# Replacements in a minibinder against a DUF4442 domain-containing protein

Target, a DUF4442 domain-containing protein from Halochromatium glycolicum: MAPPLQPLQLVRVSMEITSVAFIAQVGITKDRAGRLTLDCDDSVKSHVQTIHSGALFTLAEAASGEALRVRFSALADQVVPVIRDAEITYRQPATSAVTAFPAISDDAIRTFEQRFARKGRATIEVEVEVTDQRGVVVCSGRFKWLVWEQSTTVGVSGGSAGPLPSLGPLRIASDIARDAPDDAA

Starting binder, 92 residues: SKNERRLIRILIVIIEKLIELREKGVTDDDELKEELMEAAKKKIEEDEPDEEDSEDDNDFLEYLAGMFIQLFVKYDNEFLEKAKEKLEKELQ

Here is the predicted structure of the unmutated complex.
């Protein structure tokens, strides 16, 4: 009955972001240019007819991860991205459909590529602006992602539901549980 | 790979420190986290002297320490010793 333990990391580089259950439930979709959008529907509105701040945060975070996936697509099945820090500022009420515009600076890209190539791990910051259809910025944020190299054997199965961690505590515990006596907790 | 072996060495150091801290009776999560990060950072400095990237390493180690404290809560030192031995075999 109980499903297996899921990894603490819920973001997978190879997964289409709009197919993630929570993202789809919020109603985030892609426009023709591939940018993430969110309509001002009843499902995401506050009682004052503006898009709820939690939906705006979800849109911005998803867009930041999507920007990394697109920019570093050659790494897609080789990495585990984890959100480590986020800062968001809500600037104007969102009363209509909104679109997220992520940006990664050239310096951030260069630093990430150098560190990841050398150590197999690095952080990278993505900036996101969320605008309505008139170009008004309704919120903006900065999202710091930790990206680390994973085992390719785990990455093959991660195209759908949450991936298993390659060498994290959950994998270590799972490996030992297979070999250990049944008297452990 | 070289980076996988480096990660395994860091994980071994973290497990060794957890065993030590349990034997000393340390149970405070903040103290556990600080000690794990200090031990792991020292190992990184020994194995990876080519670049000082302390901010990225601090984020990486904080994430690892948080995950490994969950093992400390769930399992005893006998389990942790077995985890260490398994990781040591992978370095062979």

The site has a basic patch (target Arg115, Arg118, Lys119, Arg121), a strand surface bearing Val82, Leu146 and Trp148, and a nonpolar helical face from Pro169 to Ile176. Nothing here is measured in a lab: structures and outcomes alike are computed. Each mutant is compared with the parent sequence, the best binder design up to that point.

## Glu for Met67

Carrying glutamate in place of Met67, the binder is predicted to bind better than the parent sequence. This helix 3 methionine has no steady target contact, whereas glutamate packs against target Pro169, presumably through its methylene groups. That may outweigh the loss of binder Arg6's hydrogen bond to the target Arg118 backbone. The mutant becomes the parent sequence.

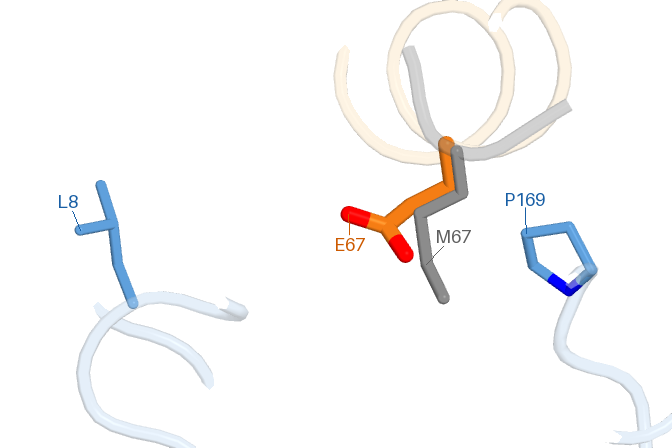
Position 67, with the old methionine in gray, the new glutamate in orange, and target Leu8 and Pro169 in blue. These views use one predicted model apiece and draw its polar contacts as dashes; the discussion ignores those that don't recur across predictions.

## Ser for Lys82, Arg for Leu87

In this model, serine in place of Lys82 and arginine in place of Leu87 leave the binder far worse at binding. The original helix 4 residues rest on target Ile176 and Ile172, respectively; the mutant has no reliable pose. Shortening one and charging the other plausibly spoils this nonpolar packing. Neither is kept.

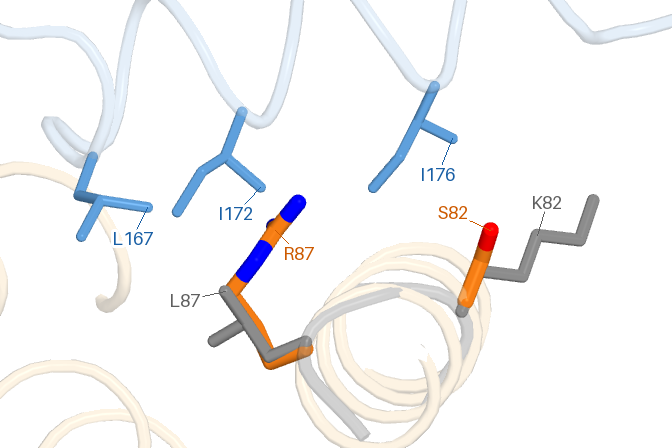
Ser82 and Arg87, overlaid on the parent's pose, near target Leu167, Ile172 and Ile176.

## Ser for Asp29

Checked in silico, serine in place of Asp29 looks like a wash. Neither residue at this helix 2 position touches the target steadily, which probably explains the indifference. Asp29 stays.

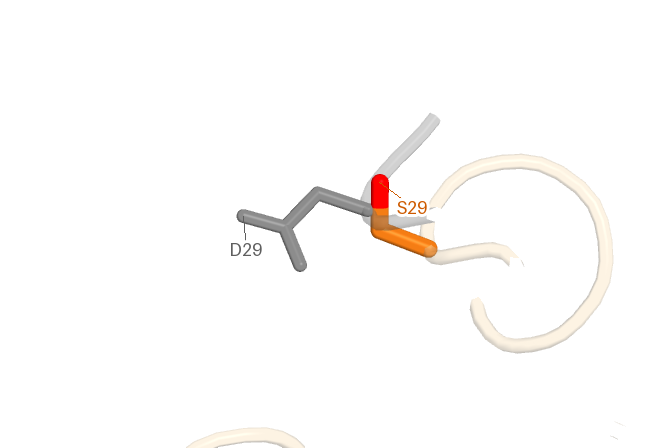
Serine in place of Asp29, with no target residue close enough to draw.

## Trp for Asn3, Tyr for Asp50, Val for Phe68

With tryptophan in place of Asn3, tyrosine in place of Asp50 and valine in place of Phe68, predicted binding is much weaker. In the parent sequence, Asn3 (helix 1) lies against target Lys119 and Gly120, Asp50 (loop) pairs with target Arg118, and Phe68 (helix 3) covers target Pro169 and Ile172. The mutant cannot be placed confidently. Added bulk, lost charge or reduced packing could each contribute, and all three replacements are dropped.

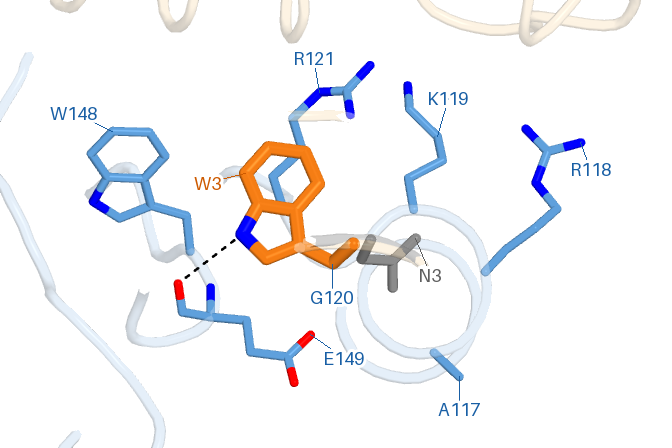
Tryptophan in place of Asn3, beside target Ala117 to Arg121, Trp148 and Glu149.

## Glu for Asn3, Arg for Asp59, Val for Phe79

Glutamate in place of Asn3, arginine in place of Asp59 and valine in place of Phe79 appear to compromise modelled binding severely. No dependable pose emerges. Asp59, on helix 3, forms a salt bridge with target Lys144, so arginine might bring repulsion. The mutant also alters Asn3's contact site and shrinks the helix 4 side chain covering target Ala173 and Ile176, so the cause is unresolved. The parent sequence stands.

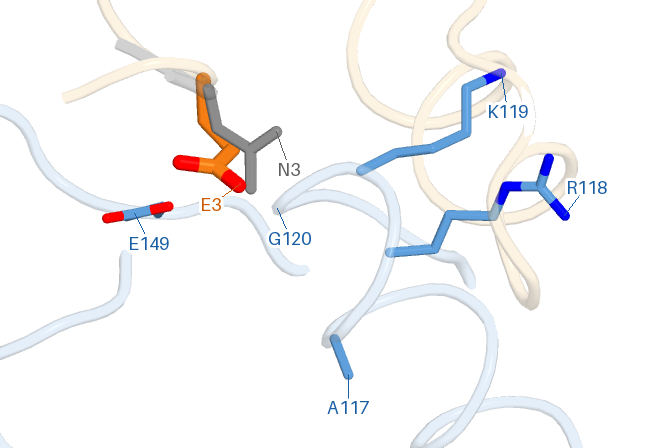
Glutamate in place of Asn3, overlaid on the parent's pose, near target Ala117 to Gly120 and Glu149.

## Gln for Glu55, Leu for Phe79

Carrying glutamine in place of Glu55 and leucine in place of Phe79, the binder is expected to bind far worse, and its pose is uncertain. Glu55, on helix 3, has no steady target contact, so suspicion falls on the fit of position 79 against target Ala173 and Ile176. However, removing a negative charge could also matter for this basic site. Both are discarded.

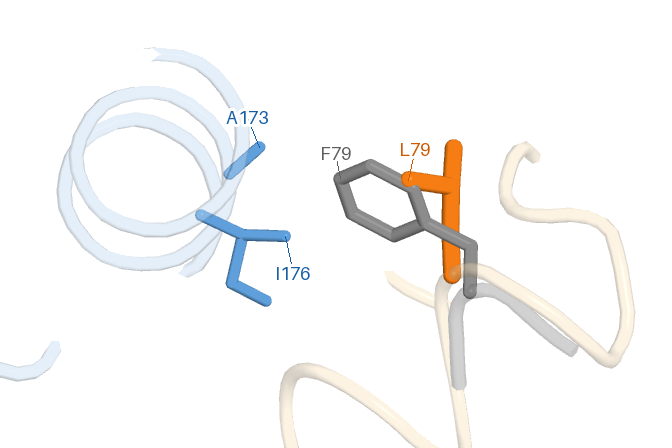
Leucine in place of Phe79, overlaid on the parent's pose, with target Ala173 and Ile176.

## Ser for Asn3, Ser for Ile44, Arg for Glu48

In this model, serine in place of both Asn3 and Ile44, with arginine in place of Glu48, leaves binding much poorer, with no trustworthy pose. Ile44, on helix 2, only grazes target Arg121, but loop residue Glu48 forms salt bridges with target Lys119 and Arg121. Charge reversal there is a plausible cause, though neither serine is tested separately. None is kept.

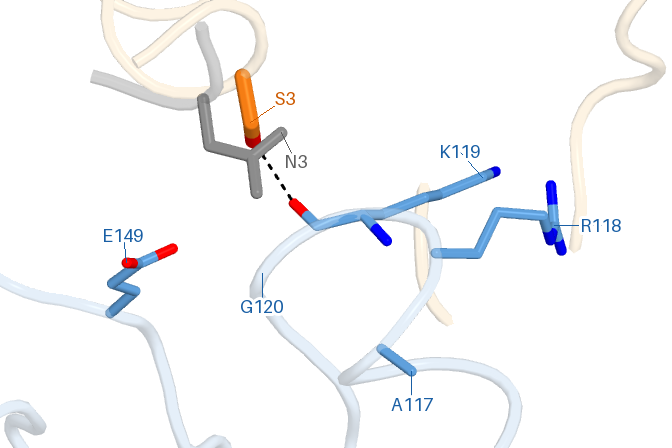
Serine in place of Asn3, near target Ala117 to Gly120 and Glu149.

## Pro for Glu67

Checked in silico, proline in place of Glu67 looks like a downgrade. Packing on target Pro169 disappears, and proline, lacking a backbone NH, may distort helix 3. The pose shifts: binder Asn3 trades its packing for hydrogen bonds to target Gly120 and Arg121, and binder Leu7 leaves target Trp148. Glu67 stays.

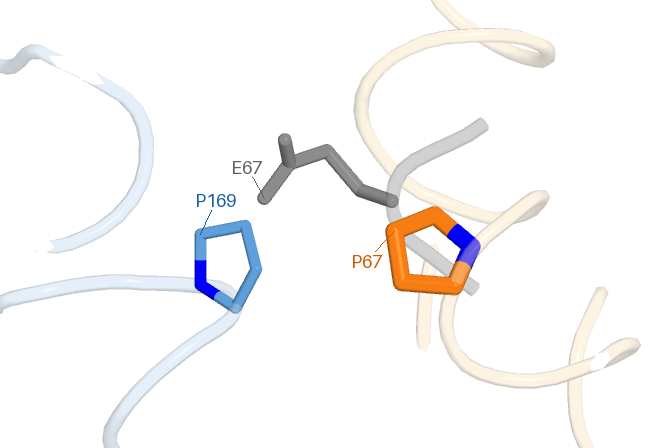
Proline in place of Glu67, with target Pro169.

## Glu for Asp56

With glutamate in place of Asp56, the mutant is predicted to bind about as strongly as the parent sequence. Both acids at this helix 3 position pair with target Arg115 and hydrogen-bond to target Thr123, so the extra methylene seems tolerated. Elsewhere, binder Glu51 gains a salt bridge to target Arg118 while binder Glu62 loses one to target Arg84. Asp56 is retained.

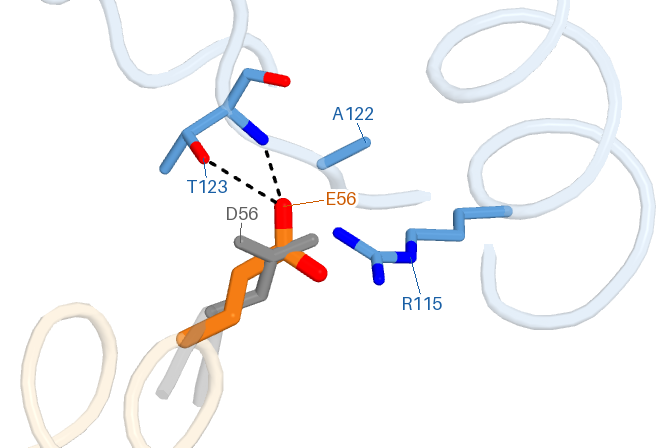
Glutamate in place of Asp56, with target Arg115, Ala122 and Thr123.

## Tyr for Gln70, Ile for Lys82

Tyrosine in place of Gln70 and isoleucine in place of Lys82 appear to weaken computed binding sharply. In the parent sequence, Gln70 (helix 3) just brushes target Leu170 and Lys82 leans on target Ile176; the mutant finds no convincing pose. Tyrosine may crowd the interface, or isoleucine may lack lysine's reach. Neither is carried forward.

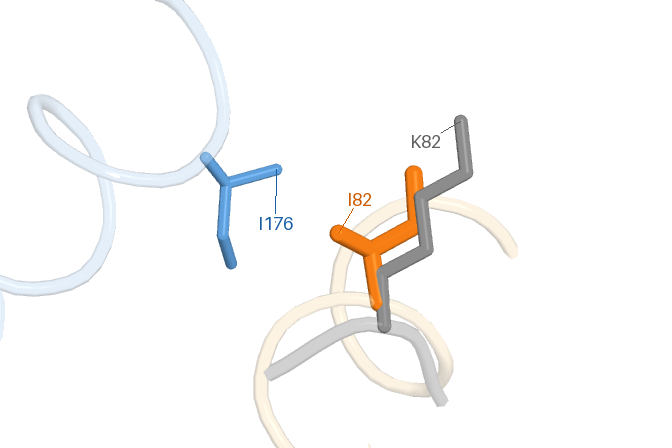
Isoleucine in place of Lys82, overlaid on the parent's pose, with target Ile176.

## Gly for Arg6, Asn for Leu7, Met for Ala83

Carrying glycine in place of Arg6, asparagine in place of Leu7 and methionine in place of Ala83, the binder is predicted to bind better. On helix 1, glycine gives up only a marginal contact with target Arg118. Leu7 packs on target Trp148 and Leu167; asparagine keeps the Trp148 contact while its amide can hydrogen-bond, and the residue now bonds to target Arg121 and the Gly120 and Glu149 backbones. On helix 4, methionine packs against target Pro169, Ile172 and Ile176, a surface alanine hardly reaches.

The pose shifts, and binder Asp53 loses its salt bridge to target Arg115. New hydrogen bonds and fuller packing may both help, but cannot be separated. All three replacements enter the parent sequence.

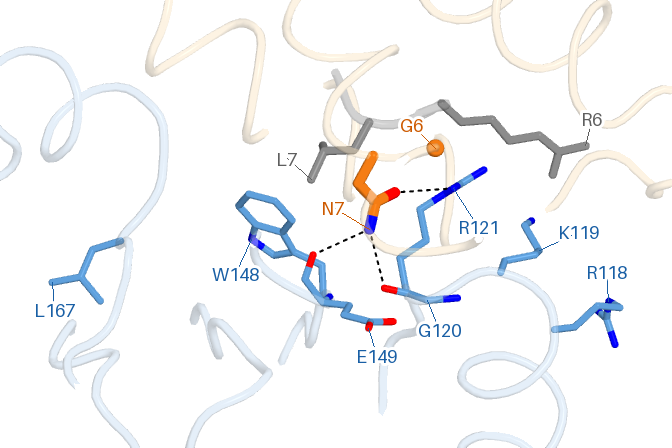
Asn7 and Gly6 near target Arg118 to Arg121, Trp148, Glu149 and Leu167.

## Ile for Leu87

In this model, isoleucine in place of Leu87 leaves binding no better or worse. In the current pose either isomer only skims target Ile172, so branching probably matters little. Leu87 stays.

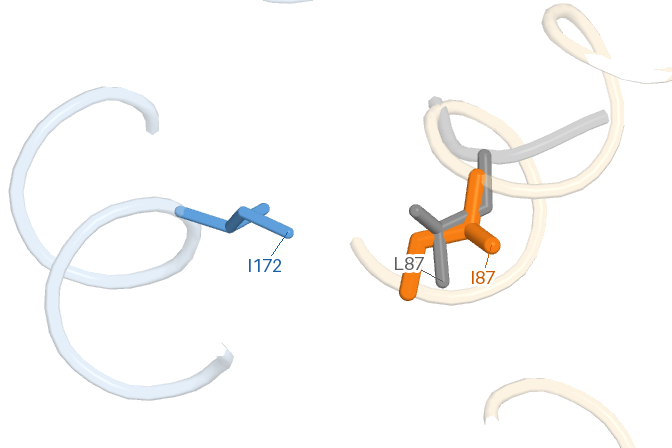
Isoleucine in place of Leu87, with target Ile172.

## Arg for Glu67, Glu for Leu71

Checked in silico, arginine in place of Glu67 with glutamate in place of Leu71 looks like a large downgrade. The pose shifts. Arginine still touches target Leu170 but loses glutamate's hydrogen bond to that backbone and its packing on target Pro169. One helical turn along, Leu71 covers target Pro169, Leu170 and Ala173, whereas glutamate merely grazes target Ser174, probably because a charge suits that nonpolar face poorly. Both are dropped.

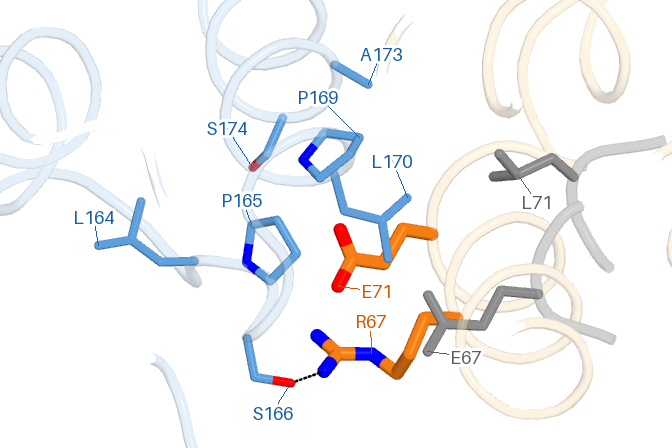
Arg67 and Glu71 near target Pro169, Leu170, Ala173 and Ser174.

## Phe for Ile44, Ser for Asp56, Ala for Glu67

With phenylalanine in place of Ile44, serine in place of Asp56 and alanine in place of Glu67, predicted binding is far weaker and the pose undetermined. Serine cannot form Asp56's salt bridge with target Arg115, and alanine lacks the carboxylate that presumably binds the target Leu170 backbone. Either loss could matter, as could added bulk at the peripheral position 44. The parent sequence stands.

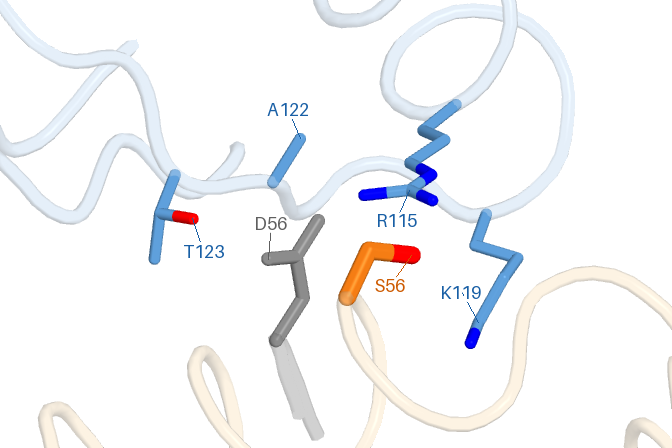
Serine in place of Asp56, overlaid on the parent's pose, with target Arg115, Lys119, Ala122 and Thr123.

## Lys for Ile8, Ile for Phe79

Lysine in place of Ile8 and isoleucine in place of Phe79 appear to boost modelled binding. Ile8, on helix 1, scarcely meets target Ser151, while the longer, polar lysine hydrogen-bonds to target Gln150 and the Ser151 backbone. Isoleucine preserves phenylalanine's packing on target Ala173, Ile176 and Ala177. The new bonds may explain the gain, though neither replacement is isolated. Why isoleucine is accommodated when the leucine and valine mutants fare badly is unclear, since those carry other changes. Both replacements are kept.

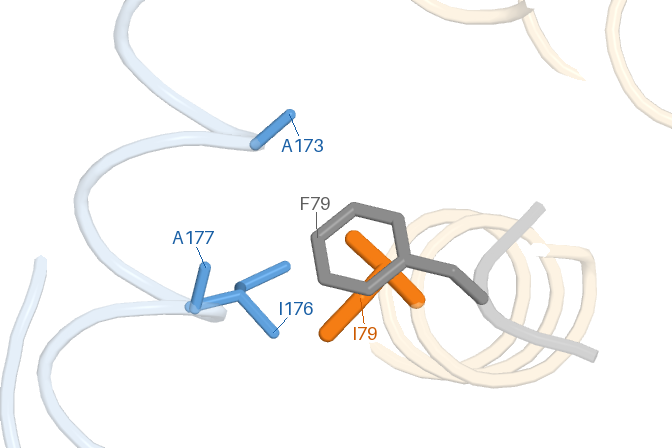
Isoleucine in place of Phe79, with target Ala173, Ile176 and Ala177.

## Phe for Asn3, Tyr for Ile79

Carrying phenylalanine in place of Asn3 and tyrosine in place of Ile79, the binder is predicted to bind worse. The pose shifts. Phenylalanine adds packing on target Phe116 and Glu149 but loses asparagine's hydrogen bond to the target Ala117 backbone. Tyrosine loses steady target contact altogether; since phenylalanine fits at position 79, the hydroxyl may be unwelcome. Neither is kept.

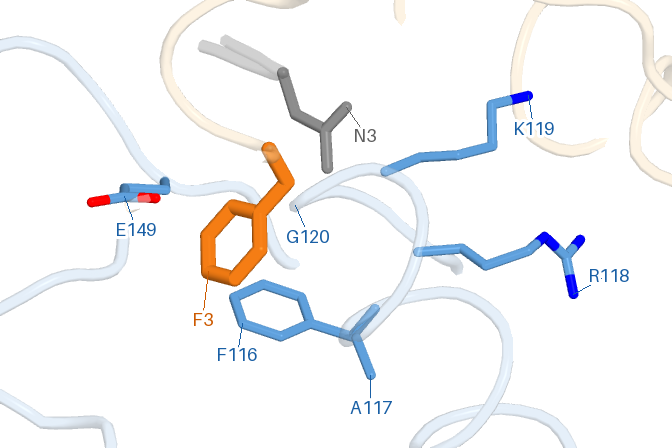
Phenylalanine in place of Asn3, beside target Phe116 to Gly120 and Glu149.

## The resulting design and what the target wants

The best design carries Gly6, Asn7, Lys8, Glu67, Ile79 and Met83. It is predicted to bind far better than the starting binder, with a confidently modelled interface.

Final sequence: SKNERGNKRILIVIIEKLIELREKGVTDDDELKEELMEAAKKKIEEDEPDEEDSEDDNDFLEYLAGEFIQLFVKYDNEILEKMKEKLEKELQ

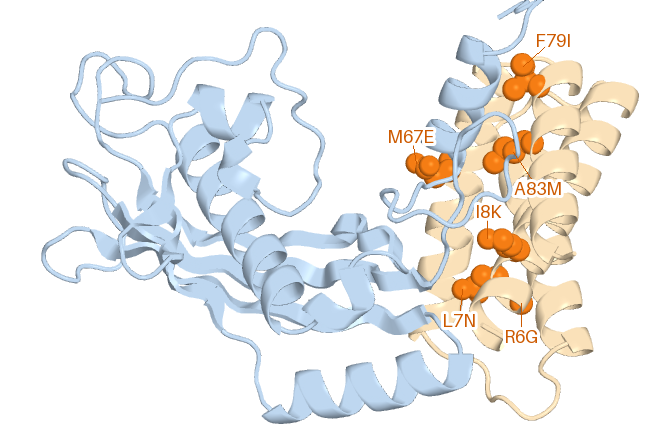
The final complex, with the target in pale blue, the binder in pale orange and side chains that differ from the start as orange spheres.

The predictions favor acids at binder positions 48, 56, 57 and 59, facing target Arg84, Arg115, Lys119, Arg121 and Lys144; either acid serves at 56. Binder Phe60, Tyr63 and Leu64 cover the strand surface around target Trp148, although none is varied here.

Along the target helix from Pro169 to Ala177, they favor nonpolar side chains at binder positions 68, 71, 79 and 83, with Glu67 reaching the target Leu170 backbone. On helix 1, they favor hydrogen-bonding residues: binder Asn3, Asn7 and Lys8 engage the target around Ala117 to Arg121 and Glu149 to Ser151.

The predictions argue against proline at binder position 67 and, less certainly because the replacements come in combination, against reversing or removing interface acids, charging position 71, placing tyrosine at 79, or replacing Asn3 or Lys82. Mild changes with little or no target contact, as at positions 29 and 87, are predicted to offer no gain.